# Reshaping a nanobody against an Acinetobacter head-tail connector protein

Our target was a head-tail connector protein from Acinetobacter, possibly just one domain of it.

Target sequence: MAINALEVVSLELARLQCAVDEGDFDPLLQHYIEAALDYCLNQIDDPEINSVEKVPRQIKQSMLLLIAEWFKNRESTIDGAALEIPNGVKTMLMQCRNWYGGELPEV

Starting nanobody: QVQLQESGGGLVQAGGSLRLSCAKSGRTFGIYGIGWFRQAPGKEREFVAAISWSDGSTNYADSVKGRFTILRDKGMNTAYLQMNSLEPEDTAVYYCAALLGYDLKYPIYAFWGQGTQVTVSS

Predicted complex (target, then binder):
Amino acid sequence: MAINALEVVSLELARLQCAVDEGDFDPLLQHYIEAALDYCLNQIDDPEINSVEKVPRQIKQSMLLLIAEWFKNRESTIDGAALEIPNGVKTMLMQCRNWYGGELPEV
Amino acid sequence: QVQLQESGGGLVQAGGSLRLSCAKSGRTFGIYGIGWFRQAPGKEREFVAAISWSDGSTNYADSVKGRFTILRDKGMNTAYLQMNSLEPEDTAVYYCAALLGYDLKYPIYAFWGQGTQVTVSS
Repeated sequence: MAINALEVVSLELARLQCAVDEGDFDPLLQHYIEAALDYCLNQIDDPEINSVEKVPRQIKQSMLLLIAEWFKNRESTIDGAALEIPNGVKTMLMQCRNWYGGELPEV
Repeated sequence: QVQLQESGGGLVQAGGSLRLSCAKSGRTFGIYGIGWFRQAPGKEREFVAAISWSDGSTNYADSVKGRFTILRDKGMNTAYLQMNSLEPEDTAVYYCAALLGYDLKYPIYAFWGQGTQVTVSS
């Protein structure tokens, strides 16, 4: 079951996050919104997150940070340069894995 | 979680060949390609080659064009970098990376392997 990433972070919110107007960047922002959700779901790897209502707040926050970082550095990627994942994203997704989809310490 | 593991590195004499492998495992969403990068001591990481997972199209850095070939095997979740006519300047740690998303103008390489050392002696 696929989650519509635009229902987690709207195009309007991504524009505000990146401080851009409606227009020429909308296709790129849509790509970033979709890629950001895919990144977060890959990191958490929890099949119970299968609808927008089940998406933890930390995923939405992580998506916004990723979109901003990728947009800010987008010119560097044209030549194949690698972009790093913001530390705040790594921390939030690790906490989410430990609560919702990660290995439990005991039972 | 997506995991990438490189293998096939080692020591080789100039003019020799190596084949690197990059095995992708774990549950994955939105991986549209595999790229290879390298980092020599004291230098920034640089792009080497990439391959689209869907149509097999390739892109190479000018410094390796004609010497390196990137290949993929969709059934094995593996990408390969065949490196021929190796030169001492090819010495580096080689990393594979997974391309997230479908936009090739502003690519996102979001998942990275641990790296494999390639050393080319003169």

The site was a largely helical surface, with aromatic residues such as His31, Tyr39 and Trp70 beside the acidic Asp38 and Asp45. The nanobody met it mainly through its CDR1 and CDR3 loops. Every structure and binding effect here was computed, and none was measured.

Numbering runs sequentially along each chain, without an antibody scheme. Each variant was compared with its parent, the best design up to that point.

## p.Arg27Lys + p.Tyr106Ser

Predicted affinity for p.Arg27Lys + p.Tyr106Ser was severely compromised, with no reliable pose. In the parent, CDR1's Arg27 lay against target Asp45, and CDR3's Tyr106 against target Leu28, Arg74 and Ile78. Lysine preserved the charge while serine removed a whole ring, so I would suspect serine, though neither change was tested alone.

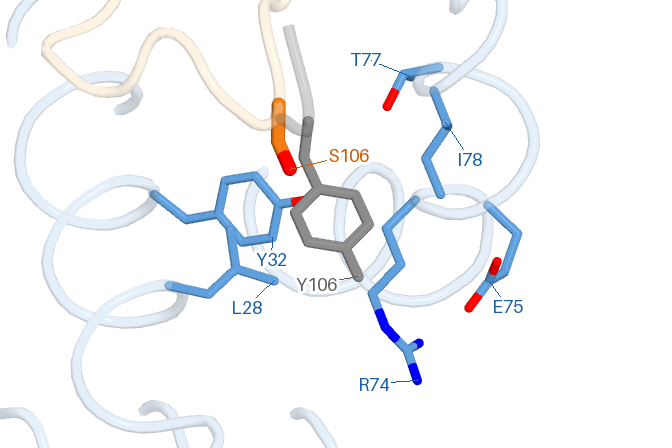
p.Tyr106Ser laid onto the parent's pose near target Leu28, Arg74 and Ile78, with the old side chain gray, the new one orange and target residues blue. Throughout, dashed lines are the polar contacts of just the one model drawn; the text goes by what most predictions agree on, which may be fewer bonds.

## p.Leu100Val + p.Pro107Gln

With p.Leu100Val + p.Pro107Gln, modelled binding suffered badly, and the nanobody could not be placed with confidence. In CDR3, Leu100 had touched target Ala35 and Tyr39, and Pro107 target Thr77. Valine's shorter reach or the loss of proline's rigidity could have been responsible.

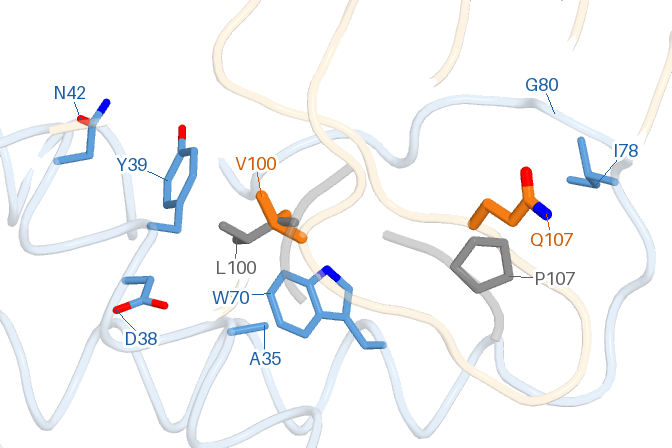
p.Leu100Val + p.Pro107Gln, with target Ala35, Tyr39, Trp70 and Ile78.

## p.Phe29Tyr

Adding p.Phe29Tyr was predicted to make binding tighter. This CDR1 ring kept its contacts with target Asp38, Leu41 and Asn42, including a backbone hydrogen bond to Asn42. The added hydroxyl found no evident partner, but binder Arg27 gained a hydrogen bond to the backbone of target Asp45, so the benefit may have been indirect. We carried the change forward.

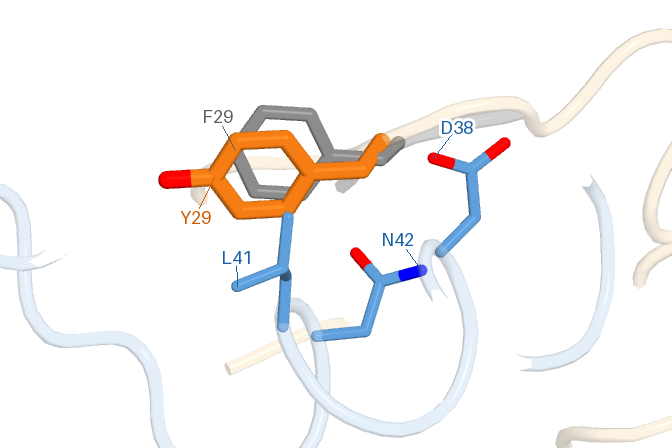
p.Phe29Tyr beside target Asp38, Leu41 and Asn42.

## p.Gly30Met + p.Tyr102Phe

After p.Gly30Met + p.Tyr102Phe, computed affinity was far lower, and no dependable complex emerged. CDR1's Gly30 had only grazed target Asp38, while CDR3's Tyr102 had hydrogen-bonded to target Glu34. Removing that hydroxyl may have hurt, but so might crowding from methionine.

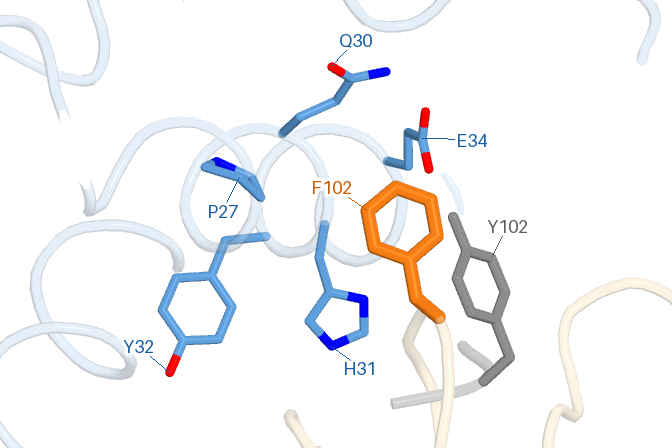
p.Tyr102Phe laid onto the parent's pose near target Gln30, His31 and Glu34.

## p.Ile108Val

The p.Ile108Val variant's predicted engagement with the target intensified. Like isoleucine, this CDR3 valine nestled against target Tyr32 and Trp70, although binder Tyr29 lost touch with target Asp38. Perhaps the smaller hydrophobic group fitted more comfortably; the contacts alone did not explain the gain. This became the parent.

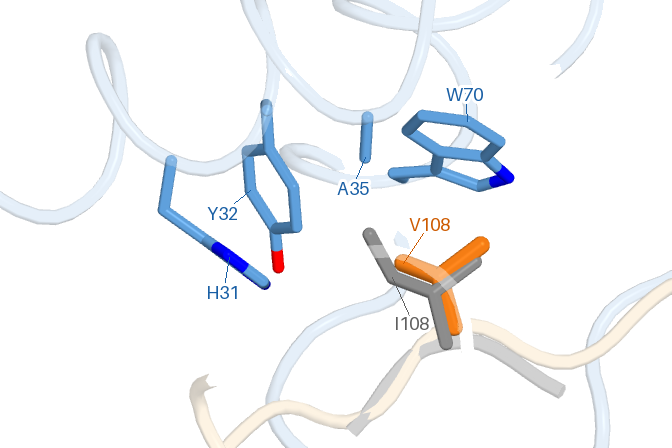
p.Ile108Val beside target Tyr32 and Trp70.

## p.Tyr32Pro

Predicted affinity for p.Tyr32Pro fell sharply, leaving no credible pose. The binder's own Tyr32, in CDR1, had merely brushed target Asp38, so there was little contact to lose. Proline restricts the backbone and lacks an amide hydrogen, and it may have distorted the loop.

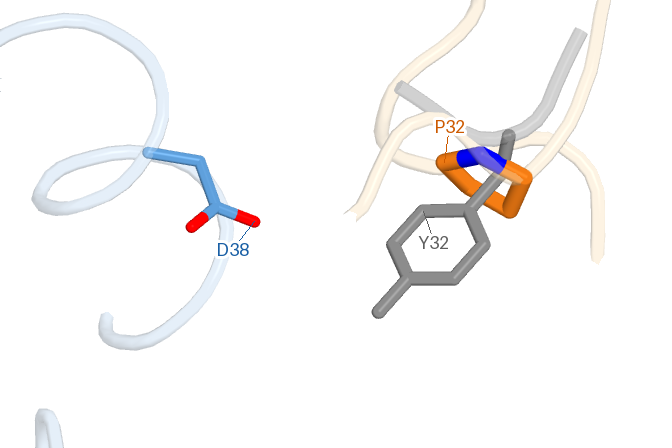
p.Tyr32Pro near target Asp38.

## p.Gly101Ser

As for p.Gly101Ser, modelled binding suffered. This CDR3 glycine had skimmed target His31 and Ala35, whereas serine made no lasting contact. Binder Asp103 also stopped resting against target His31, and binder Gln1 against target Asp45. The loop may have needed glycine's flexibility or small size.

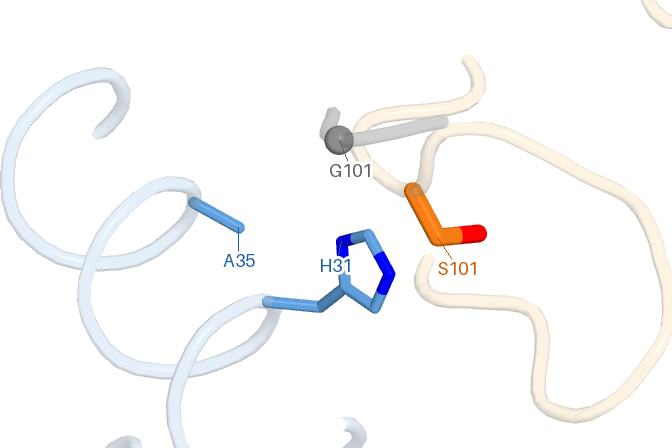
p.Gly101Ser near target His31 and Ala35.

## p.Tyr32Arg + p.Tyr109Val

Adding p.Tyr32Arg + p.Tyr109Val was expected to make binding much tighter. In CDR1, a faint contact with target Asp38 gave way to a salt bridge between Arg32 and target Glu34. CDR3 position 109 stayed peripheral, grazing target Tyr39 instead of Leu83.

Binder Tyr102 gained contacts with target Pro27 and Gln30, and framework Phe47 formed a backbone hydrogen bond with target Gly80, while the nanobody's first two residues lost contacts. The salt bridge was the tempting explanation, but the changes came together, and we kept both.

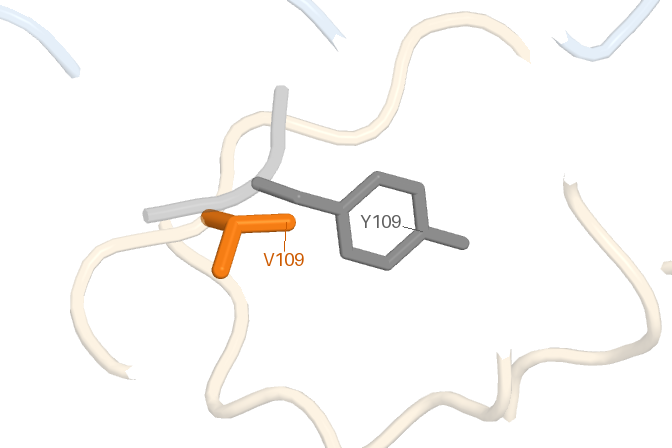
p.Tyr109Val, with no target residue close enough to be drawn.

## p.Ile34Met

After p.Ile34Met, computed affinity was higher. Neither side chain at this CDR1 position held a steady contact with the target. Binder Tyr29, however, now touched target Met1 and hydrogen-bonded to target Asp45, suggesting that methionine adjusted the loop from within. The change joined the parent.

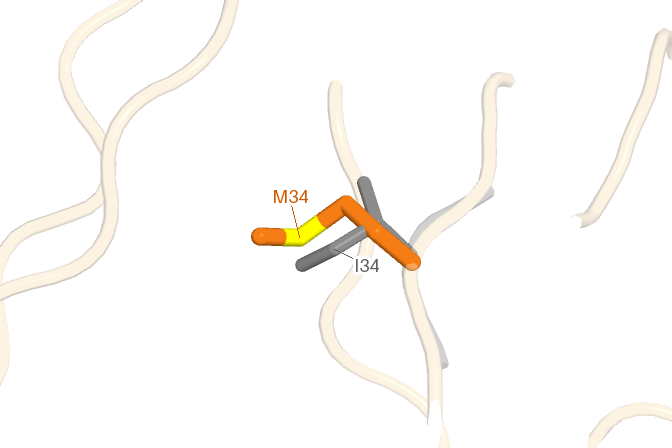
p.Ile34Met, with no target residue near enough to appear.

## p.Tyr106Met + p.Val108Gly

The p.Tyr106Met + p.Val108Gly variant's predicted engagement faded drastically, with no trustworthy pose. Binder Tyr106 had spanned target Leu28, Tyr32, Arg74, Thr77 and Ile78, while binder Val108 had met target Tyr32, Ala35 and Trp70. Losing either the broad ring or the neighbouring hydrophobic side chain could have undone this CDR3 cluster.

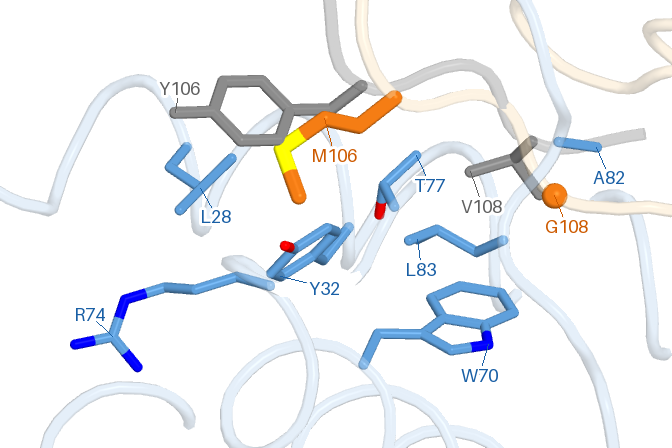
p.Tyr106Met + p.Val108Gly, with target Leu28, Tyr32, Trp70 and Arg74.

## p.Tyr102Asp

Predicted affinity for p.Tyr102Asp was compromised. The CDR3 tyrosine had lain along target Gln30, His31 and Glu34 and hydrogen-bonded to the backbone of target Pro27 and His31. Aspartate scarcely reached His31, and the salt bridge from binder Arg32 to target Glu34 disappeared. A short, negative side chain was probably a poor substitute so near that glutamate.

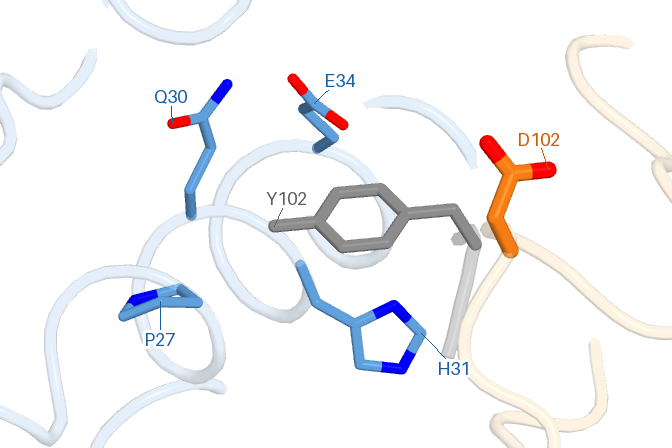
p.Tyr102Asp near target Pro27, Gln30, His31 and Glu34.

## p.Val108Ser

With p.Val108Ser, modelled binding suffered greatly, and no convincing placement remained. Valine had sat against target Tyr32, Ala35 and Trp70, a nonpolar spot with little to offer a hydroxyl. Together with the isoleucine and glycine variants, this suggested that the position needed a modest hydrophobic side chain.

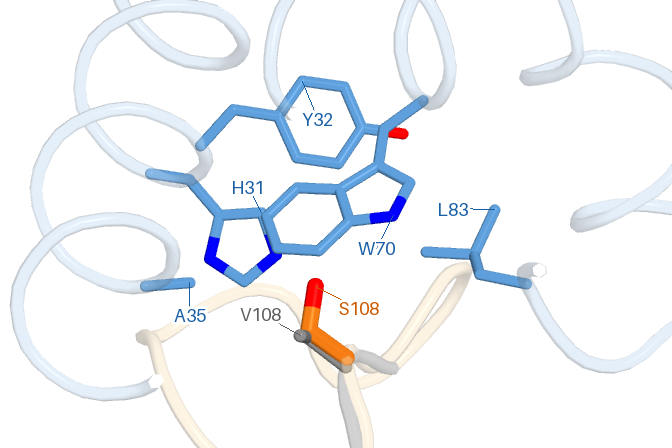
p.Val108Ser laid onto the parent's pose near target Tyr32, Ala35 and Trp70.

## p.Leu100Phe

Adding p.Leu100Phe was predicted to make binding much weaker. The CDR3 ring kept leucine's contacts with target Ala35, Asp38 and Tyr39 and even reached Asn42. But binder Tyr29 lost its hold on target Met1 and Asp45, so the extra bulk may have displaced CDR1.

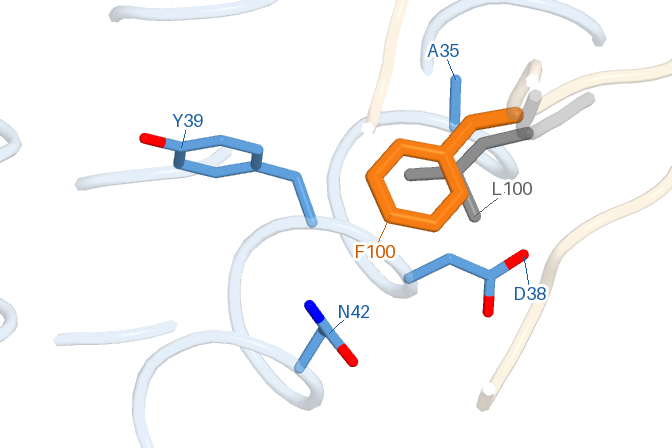
p.Leu100Phe beside target Ala35, Asp38, Tyr39 and Asn42.

## p.Arg32Asp

After p.Arg32Asp, computed affinity was far lower, and the pose became uncertain. Arginine had paired with target Glu34, whereas aspartate would bring a negative charge toward both Glu34 and Asp38. Repulsion was a plausible cause, consistent with neutral tyrosine having been tolerated here.

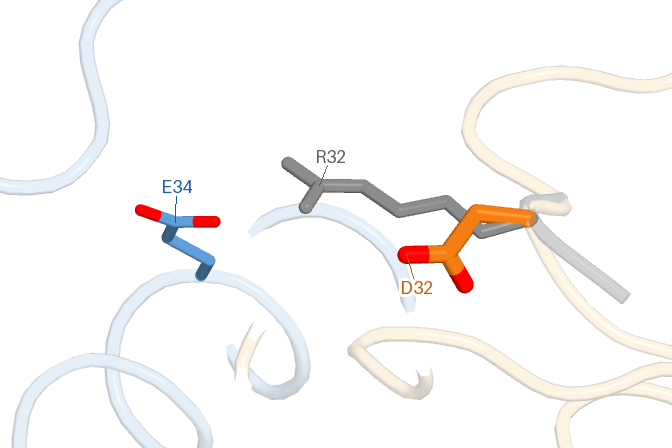
p.Arg32Asp laid onto the parent's pose near target Glu34.

## p.Arg27Asn

The p.Arg27Asn variant's predicted engagement faded. This CDR1 arginine had formed a salt bridge with target Asp45 and touched Pro47; asparagine hydrogen-bonded to target Asn42 instead. Binder Tyr29 also let go of target Met1 and Asp45. New contacts, including a salt bridge from binder Arg32 to target Asp38, apparently did not compensate.

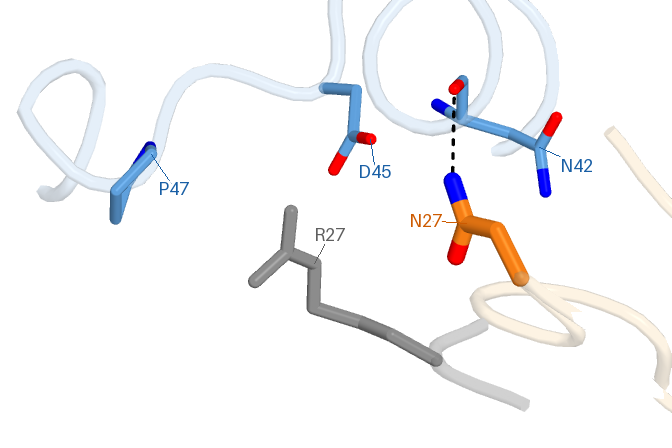
p.Arg27Asn near target Asn42, Asp45 and Pro47.

## p.Pro107Ala

Predicted affinity for p.Pro107Ala was heavily compromised. Proline had rested on target Thr77, which alanine hardly touched. Framework Phe37 and Phe47 gained contacts, but distant binder Tyr29 lost target Met1 and Asp45. Such scattered effects suggested that proline helped set CDR3's shape, and with it the nanobody's seating.

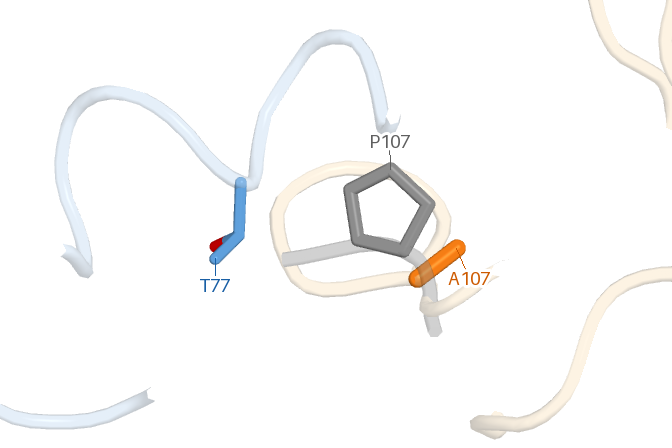
p.Pro107Ala beside target Thr77.

## p.Ala110Pro

On p.Ala110Pro, modelled binding suffered. The CDR3 alanine had only brushed target Tyr39, Asn42 and Gln43, while proline pressed against Tyr39 and Ile85. Binder Arg27 and Arg32 gained contacts too, but binder Tyr29 lost target Asp45 and binder Leu100 lost target Asp38. Better local packing may have come at the cost of the wider fit.

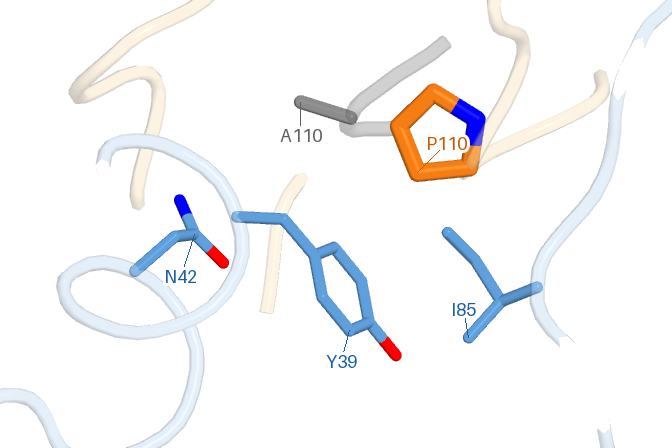
p.Ala110Pro beside target Tyr39, Asn42 and Ile85.

## What this target wants from a binder

The best design carried p.Phe29Tyr + p.Tyr32Arg + p.Ile34Met + p.Ile108Val + p.Tyr109Val. It was predicted to bind far better than the starting nanobody, with a confidently modelled interface.

Final sequence: QVQLQESGGGLVQAGGSLRLSCAKSGRTYGIRGMGWFRQAPGKEREFVAAISWSDGSTNYADSVKGRFTILRDKGMNTAYLQMNSLEPEDTAVYYCAALLGYDLKYPVVAFWGQGTQVTVSS

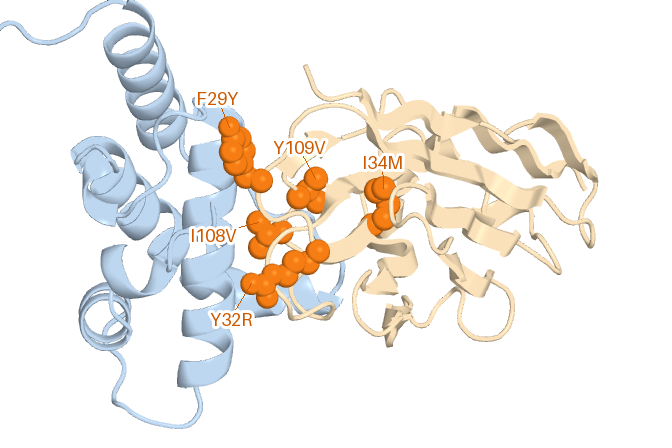
The whole final complex, with the target pale blue, the binder pale orange and side chains that differ from the start as orange spheres.

In CDR1, the predictions favored long, positive side chains facing the target's acids: Arg27 toward Asp45 and Arg32 toward Glu34. They also favored Tyr29 against target Leu41, Asn42 and Asp45, apparently helped from behind by binder Met34.

In CDR3, they favored Tyr102 along target His31, a compact hydrophobic Val108 against target Tyr32 and Trp70, and Leu100 over phenylalanine beside target Tyr39. Gly101 and Pro107 seemed to preserve the loop's shape. Tyr106 made broad contacts, though it was never changed alone.

The predictions argued against acidic side chains near target Glu34, serine at binder position 108, and proline at binder positions 32 and 110. They also warned against chasing extra contacts, since several variants gained some, loosened Tyr29's hold on target Asp45, and fared worse overall.